The target is a YgiT-type zinc finger from Gammaproteobacteria, possibly one domain of a larger protein: MDKVCNFCGNKNFRMKKVQYIYKHNGKYLIVDNVPCEECEYCGEQYFEAQSLKKIEADFNKIYFSGKEPKKKIQIPVEEFMDIESV

The starting design is an 85-residue minibinder: GEFNMEVDNLSDLPERAERLEEVVAEAEGSGDPEVRKLLKKIKREVRMLKKIIKNKGADKDPVPSPQSIKRTMRMANRIRRRINQ

The predicted pose of the binder on its target:
Amino acid sequence: MDKVCNFCGNKNFRMKKVQYIYKHNGKYLIVDNVPCEECEYCGEQYFEAQSLKKIEADFNKIYFSGKEPKKKIQIPVEEFMDIESV
Amino acid sequence: GEFNMEVDNLSDLPERAERLEEVVAEAEGSGDPEVRKLLKKIKREVRMLKKIIKNKGADKDPVPSPQSIKRTMRMANRIRRRINQ
């Protein structure tokens, strides 16, 4: 009700679902369809703390408590000095 | 120096707030209009982060996105460069 964008003071927000990439100690978790509120004027995005708590707990279960994630992906990694000139 | 921070989780917010407060302290007396403009935005975020920290991340607390926090860190770097000219 009294929500105001912390950066610009605008009161109008749109609800979105976005991909959130949680990164901690060199480990990653991609979470799809995370709800956020985006300021309609300046575009700054805000997440409910409970959503971030859920993501952090899930990260810990996967990496430290043996939970299997829904899926895994492979991301290629390059060293810049090894990239050939075009 | 530049802030080169990963914004990973709620547990990192105290450190972020502390580092932003350092920039505020360094720049508080500046007469540079651009520095003062950026400082207002940074102070606003510090207040928000401190509220979240005090409330231990109450379920409905709005938490700035990692991109918002990165943007604020870039503003802090701009302030440091300008006050060191």
């Amino acid at each position: 009700m009294d929500k105001v964008c912390n950066f610009c003071g605008n009161k109008n927000f749109r609800m979105k679902k976005v991909q959130y990439i949680y990164k901690h100690n060199g480990k990653y978790l991609i979470v799809d369809n995370v709800p956020c509120e985006e300021c309609e004027y300046c575009g700054e995005q805000y997440f409910e703390a409970q959503s971030l708590k859920k993501i952090e707990a899930d990260f810990n279960k996967i990496y430290f408590s043996g939970k299997e994630p829904k899926k895994k992906i492979q991301i290629p990694v390059e060293e810049f000095m090894d990239i050939e000139s075009v | 120096g530049e802030f080169n921070m990963e914004v990973d989780n709620l547990s990192d917010l105290p450190e972020r707030a502390e580092r932003l407060e350092e920039v505020v302290a360094e720049a508080e007396g500046s007469g540079d209009p651009e520095v003062r403009k950026l400082l207002k935005k940074i102070k606003r975020e510090v207040r928000m982060l401190k509220k979240i920290i005090k409330n231990k991340g109450a379920d409905k607390d709005p938490v700035p996105s990692p991109q918002s926090i990165k943007r604020t860190m870039r503003m802090a770097n701009r302030i440091r460069r300008r006050i060191n000219q």

The site centers on a target strand, E44 to E48, which pairs with a short binder strand. Around it lie the target's N6/F7 loop, a strand carrying Y20, Y22 and H24, and a helix presenting A49, L52, K53 and E56. All structures and outcomes here are model predictions, and none comes from an experiment. Each trial makes swaps in the best binder so far, which I'll call the reference.

Trial 1. Versus the starting design, K50->Q + P62->W is predicted to bind better. Position 50, in helix 2, has no steady contact either way. On the binder's strand, proline rests only against target Y46, while tryptophan spreads across M1, K3, E37, Y46, F47 and E48. That broad aromatic contact is the likelier cause, though the swaps aren't tested separately. Both carry forward.

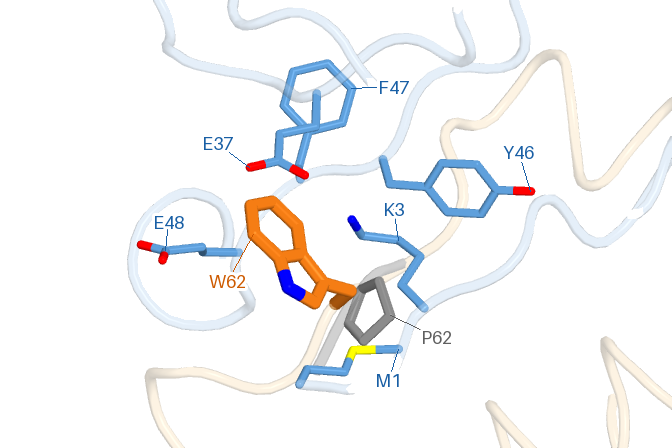
P62->W beside target M1, K3, E37, Y46, F47 and E48, with the old side chain gray, the new one orange and target residues blue. Here and below, any dashes link polar atoms that lie close in one sampled model; the text counts only contacts that most of the models share.

Trial 2. Introduced into the reference, N9->M produces no net change in predicted binding. This loop residue gives up packing against target H24 and lies against Y22 and E56 instead. It looks like an even trade, and N9 stays.

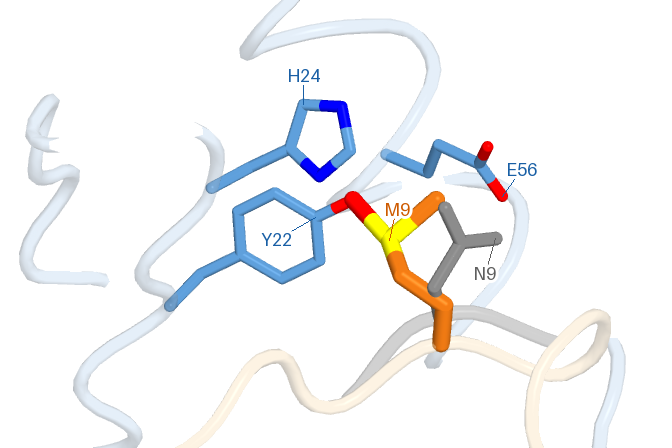
N9->M with target Y22, H24 and E56.

Trial 3. Swap in I53->V and the binder ends up stronger in the model. Neither side chain at this helix 2 position steadily touches the target, and binder K41 even loses its hold on target F7. The contacts don't explain the gain, but V53 joins the reference.

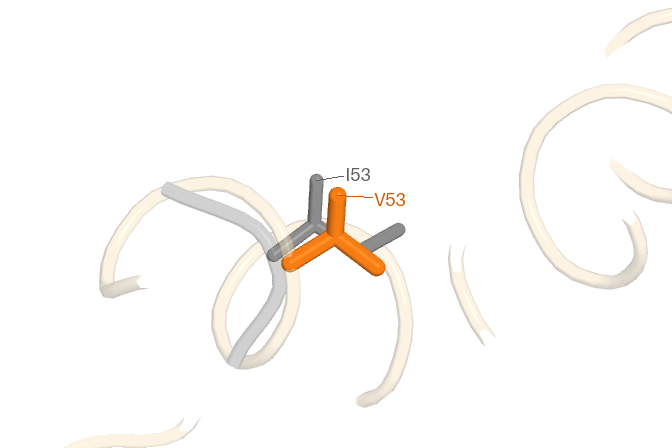
I53->V, with no target residue near enough to draw.

Trial 4. The short version for E6->N + G57->K: likely worse predicted binding. Binder E6 packs against target H24 and hydrogen bonds to the N25 backbone, whereas the shorter asparagine only grazes I21, Y22 and K23. Loop position 57 keeps its backbone bond to target K53. That points toward position 6, although losing glycine's flexibility could also cost something. Neither swap is kept.

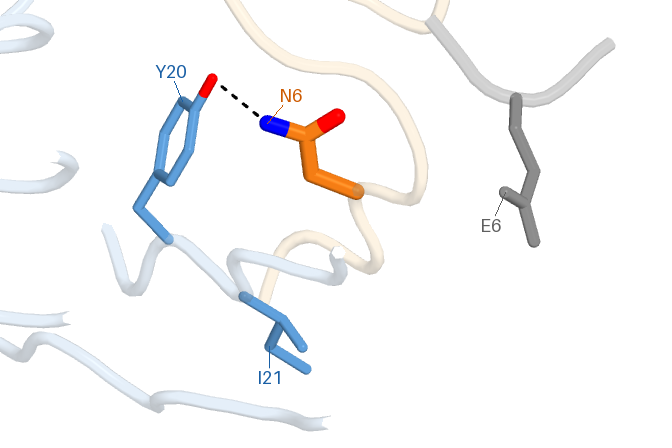
E6->N near target Y20 and I21, with the old binder laid onto the new pose.

Trial 5. Versus the reference, E6->K + N9->S is expected to bind worse. The lysine puts a positive charge near target K23, and serine sits against Y22 instead of H24. Binder D8 also lets go of target Y20 and Y22. Charge repulsion is a plausible contributor, and the pair is dropped.

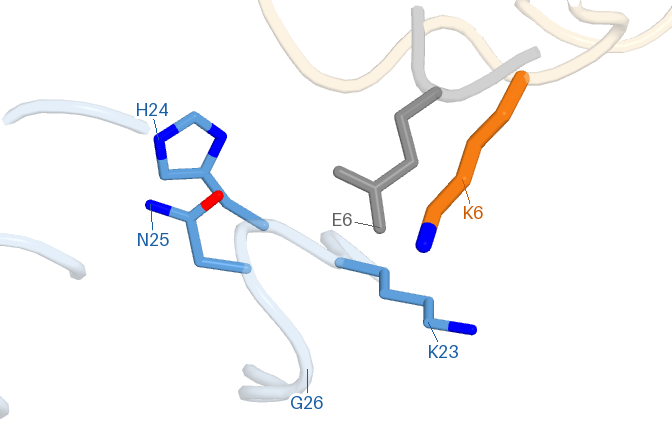
E6->K with target K23, H24, N25 and G26.

Trial 6. Introduced into the reference, N4->D + R16->F + R36->Q produces a computed gain in binding. These positions, in the opening loop, helix 1 and helix 2, make no steady target contact before or after. The opening loop does rearrange: binder D8 moves from target Y20 to hydrogen bond with H24, and N9 bonds to Y22. The effect may be indirect, through loop shape or the lower net charge. All three carry forward.

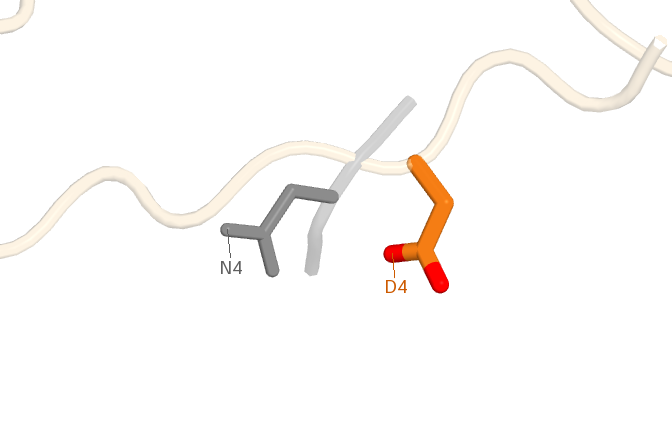
N4->D, with the old binder laid onto the new pose and no target residue close enough to show.

Trial 7. Swap in K56->E + W62->H and the modelled binder ends up much weaker. Binder K56, in a loop, only brushes target K53, and glutamate makes no steady contact. Histidine at 62 keeps target K3 and Y46 but loses F13 and E37. As in trial 1, this patch seems to favor a large ring, though the charge reversal may share the blame. The reference stands.

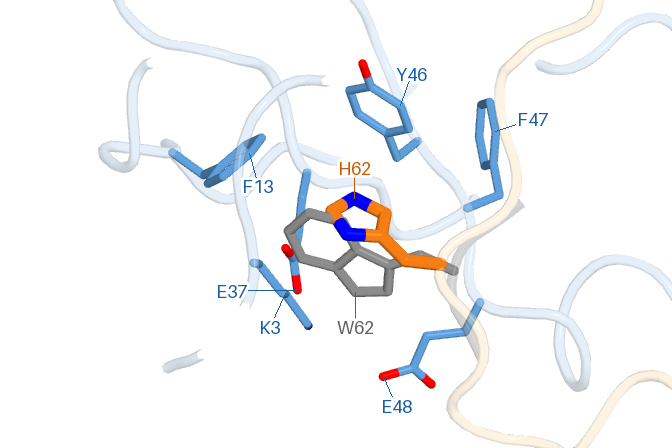
W62->H with target K3, F13, E37, Y46, F47 and E48.

Trial 8. The short version for D8->N + P64->K: likely far worse binding in the model. Position 8 abandons target H24 for K23 and the Y20 backbone, and binder L10 loses its backbone bond to target E56. On the strand, lysine keeps proline's contact with target Y46 and adds a salt bridge to E44. That evidently can't offset a displaced loop or the loss of proline's rigidity, so both are discarded.

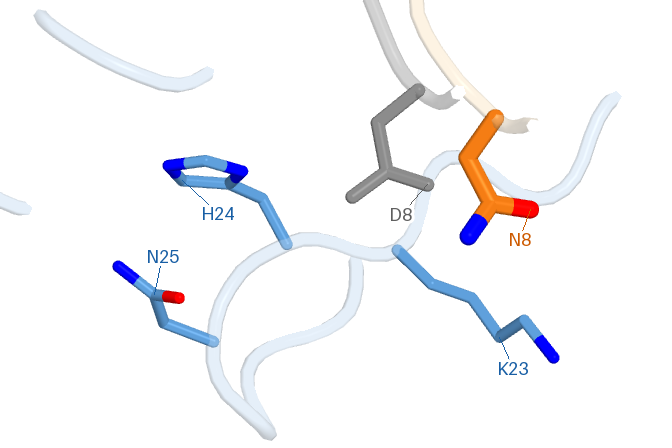
D8->N with target K23, H24 and N25.

Trial 9. Versus the reference, D8->W + R44->L is predicted to bind far worse. Tryptophan leaves target H24 for I21 and K23, and binder N9 loses its bonds to Y22 and H24. In helix 2, R44 hydrogen bonds to the backbone of target C5, N6 and F7. Leucine still touches N6, but its side chain has no donors. Either set of lost bonds could matter, and neither swap stays.

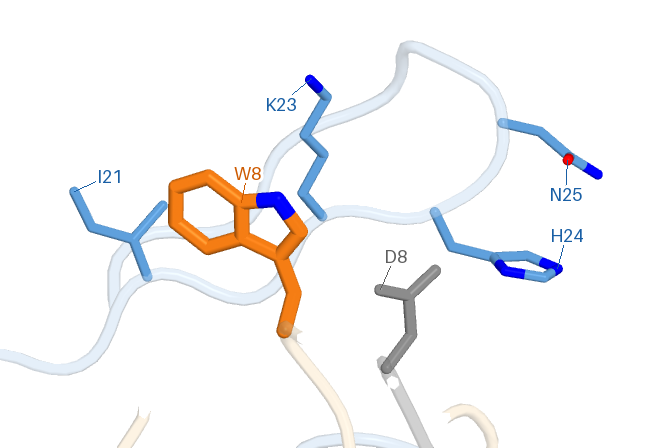
D8->W with target I21, K23, H24 and N25.

Trial 10. Introduced into the reference, D8->Q + N9->L produces a large loss in predicted binding. Glutamine just skims target Y22 and K23, while leucine packs against Y22 and H24 without asparagine's hydrogen bonds to them. Since methionine was tolerated at 9 in an earlier reference, I suspect losing D8 matters more. The pair is dropped.

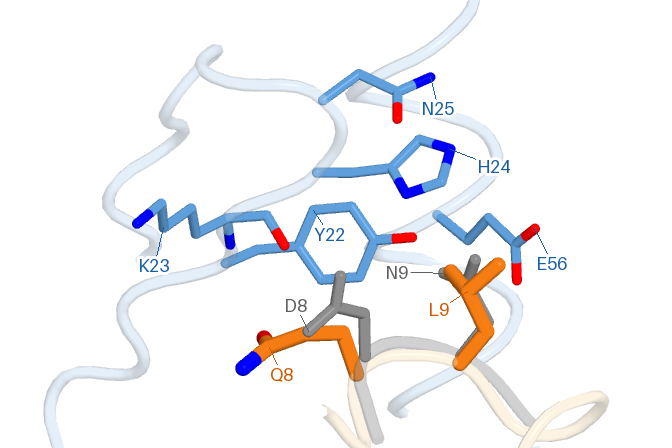
D8->Q + N9->L with target Y22, K23, H24, N25 and E56.

Trial 11. Swap in E45->M + R71->Q and the computed binding ends up much weaker. In helix 2, binder E45 rests on target N6, whereas methionine hardly reaches F7. In helix 3, glutamine keeps arginine's packing on target F7 but not its salt bridge to E44. The missing charge pair is a reasonable suspect, and the reference is unchanged.

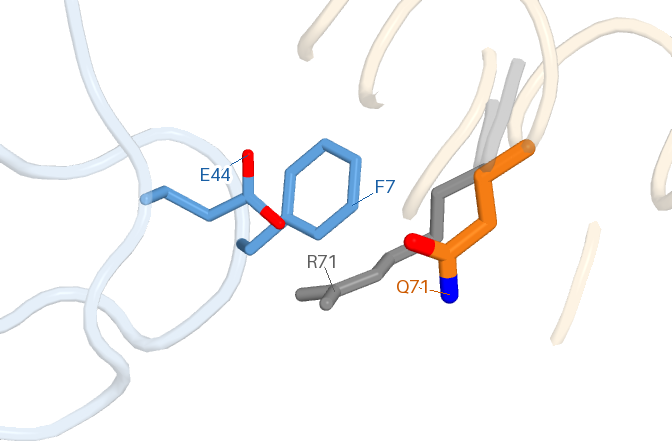
R71->Q with target F7 and E44.

Trial 12. The short version for N9->P + M48->T: likely much worse predicted binding. Proline lies against target Y22 and L52 but gives up the hydrogen bonds to Y22 and H24, and binder L10 loses its bond to target E56. In helix 2, threonine trades methionine's packing on target Y46 for a hydrogen bond to N6. A constrained loop and a shorter reach could both hurt. Neither is kept.

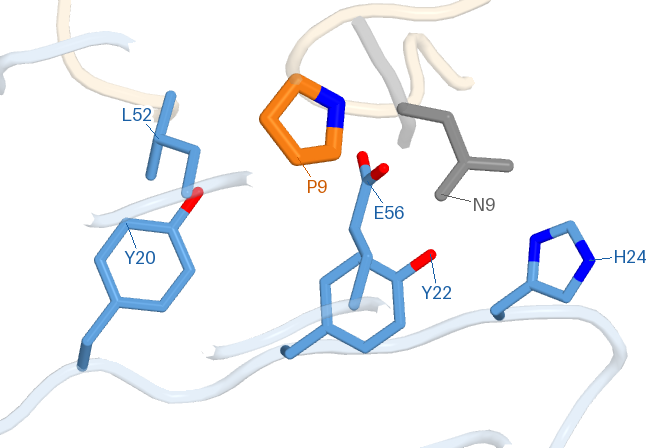
N9->P with target Y20, Y22, H24, L52 and E56.

Trial 13. Versus the reference, D61->W binds far worse in the model. This loop position keeps its backbone bond to target A49 and gains packing on M1. However, binder D59 loses its own bond to A49, and K60 loses its salt bridge to target E48. The bulky ring probably disturbs its neighbors, so the swap is rejected.

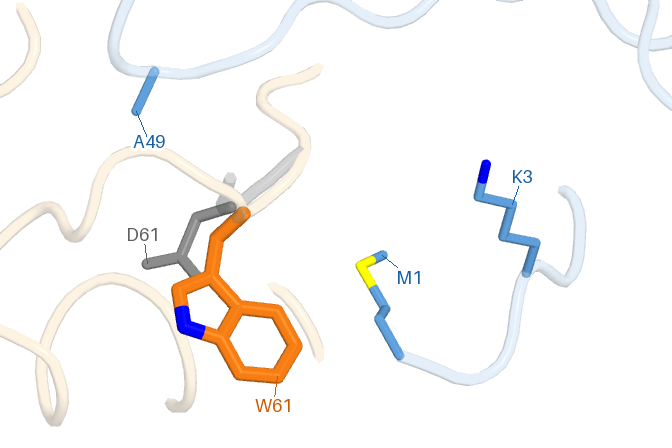
D61->W with target M1, K3 and A49.

Trial 14. Introduced into the reference, R71->I produces a steep drop in computed binding. Isoleucine still packs on target F7, but the salt bridge to E44 is gone, and binder K41 and R44 lose their bonds to the F7 backbone. This lone swap supports the reading of trial 11: position 71 seems to need charge as well as packing. R71 stays.

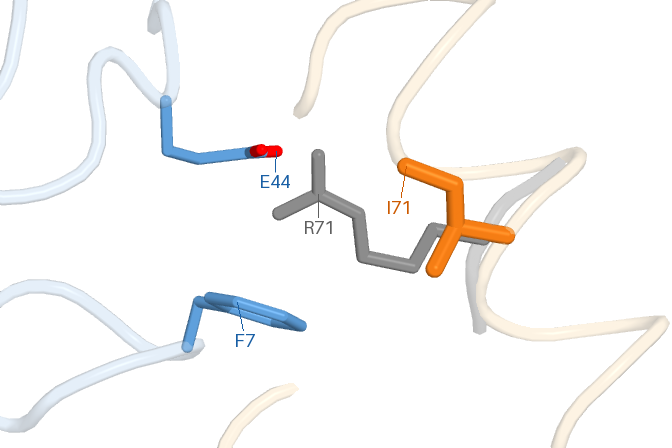
R71->I with target F7 and E44.

Trial 15. Swap in M48->F and the binder is expected to end up much weaker. Phenylalanine keeps methionine's contact with target Y46 and adds N6, yet binder K41 comes off target F7 and N9 loses its bond to H24. A rigid ring may fit poorly where a flexible chain can adapt. M48 remains.

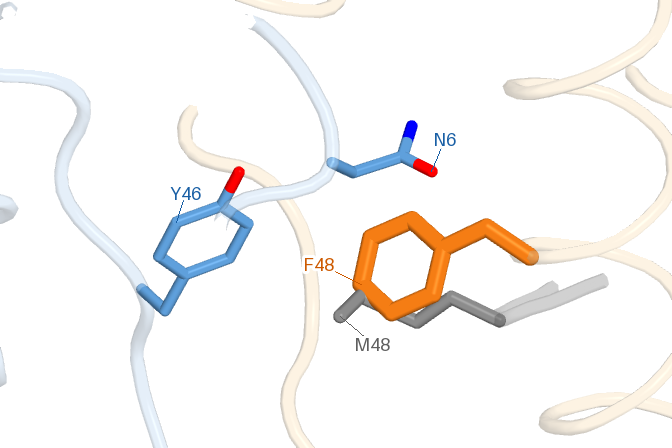
M48->F with target N6 and Y46.

Trial 16. The short version for K41->F + S65->F + P66->V: likely far worse predicted binding. In the reference, K41 grips target F7, S65 pairs with the Q45 backbone and touches F47, and P66 starts helix 3 against Y20. The model can't place the variant with confidence, so its contacts are unknown and no single swap can be blamed. All three are discarded.

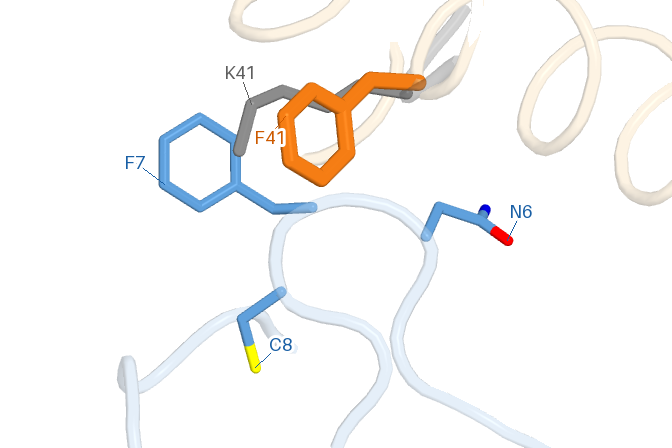
K41->F near target N6, F7 and C8, with the variant laid onto the earlier design's pose.

Trial 17. Versus the reference, D59->T + D61->H is predicted to bind better. Threonine gives up aspartate's backbone bonds to target A49 and Q50 and its salt bridge to K53, while histidine keeps the backbone bond to A49. Elsewhere, binder L10 gains packing on target A49 and E56, and M48 reaches K3. Closer packing, or less negative charge near target E48, may outweigh the losses, though the direct contacts don't account for the gain. Both swaps are kept.

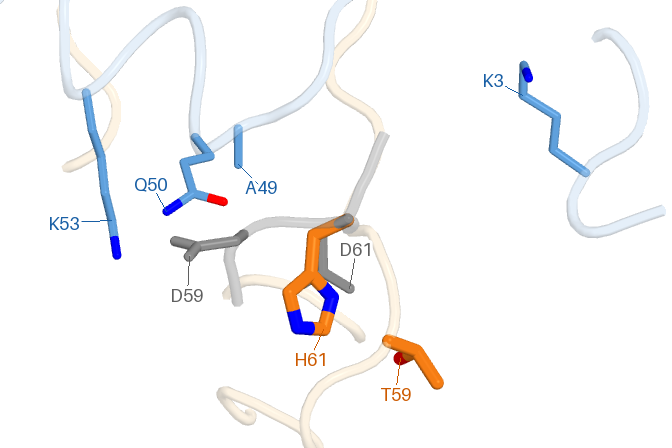
D59->T + D61->H with target K3, A49, Q50 and K53.

The best design overall comes from trial 17. It has a confidently modelled interface and is predicted to bind far better than the start, carrying N4->D + R16->F + R36->Q + K50->Q + I53->V + D59->T + D61->H + P62->W: GEFDMEVDNLSDLPEFAERLEEVVAEAEGSGDPEVQKLLKKIKREVRMLQKIVKNKGATKHWVPSPQSIKRTMRMANRIRRRINQ

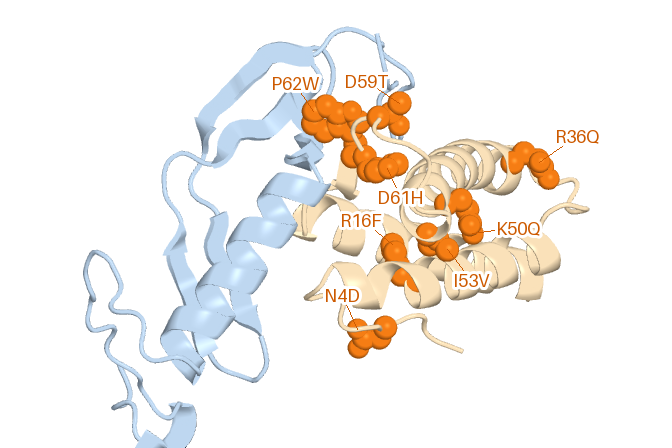
The whole final complex, target pale blue and binder pale orange, with orange spheres marking side chains that differ from the start.

So what does this target want? The predictions favor backbone pairing from binder positions 61, 63 and 65 to target A49, F47 and Q45, with a large aromatic at 62 covering the patch around K3, E37 and Y46. Alongside, the best design has flexible M48 and compact P64 on target Y46, and hydrophobic L10 against the target helix.

Around that core, they favor specific polar partners. Binder R71 pairs with target E44 while packing on F7, and R44 donates hydrogen bonds to the backbone of the N6/F7 loop. Short polar D8 and N9 suit target H24 and Y22, with some apparent latitude at 9. Much of this comes from combined swaps, so the case is firmest at 48 and 71.

The predictions argue against tryptophan at 61, phenylalanine at 48 and an uncharged residue at 71, and more tentatively against replacing D8, shrinking W62 or putting a positive charge near target K23. An added contact often fails to pay when neighboring ones are lost, and positions that never steadily touch the target, such as binder 53, can still improve predicted binding.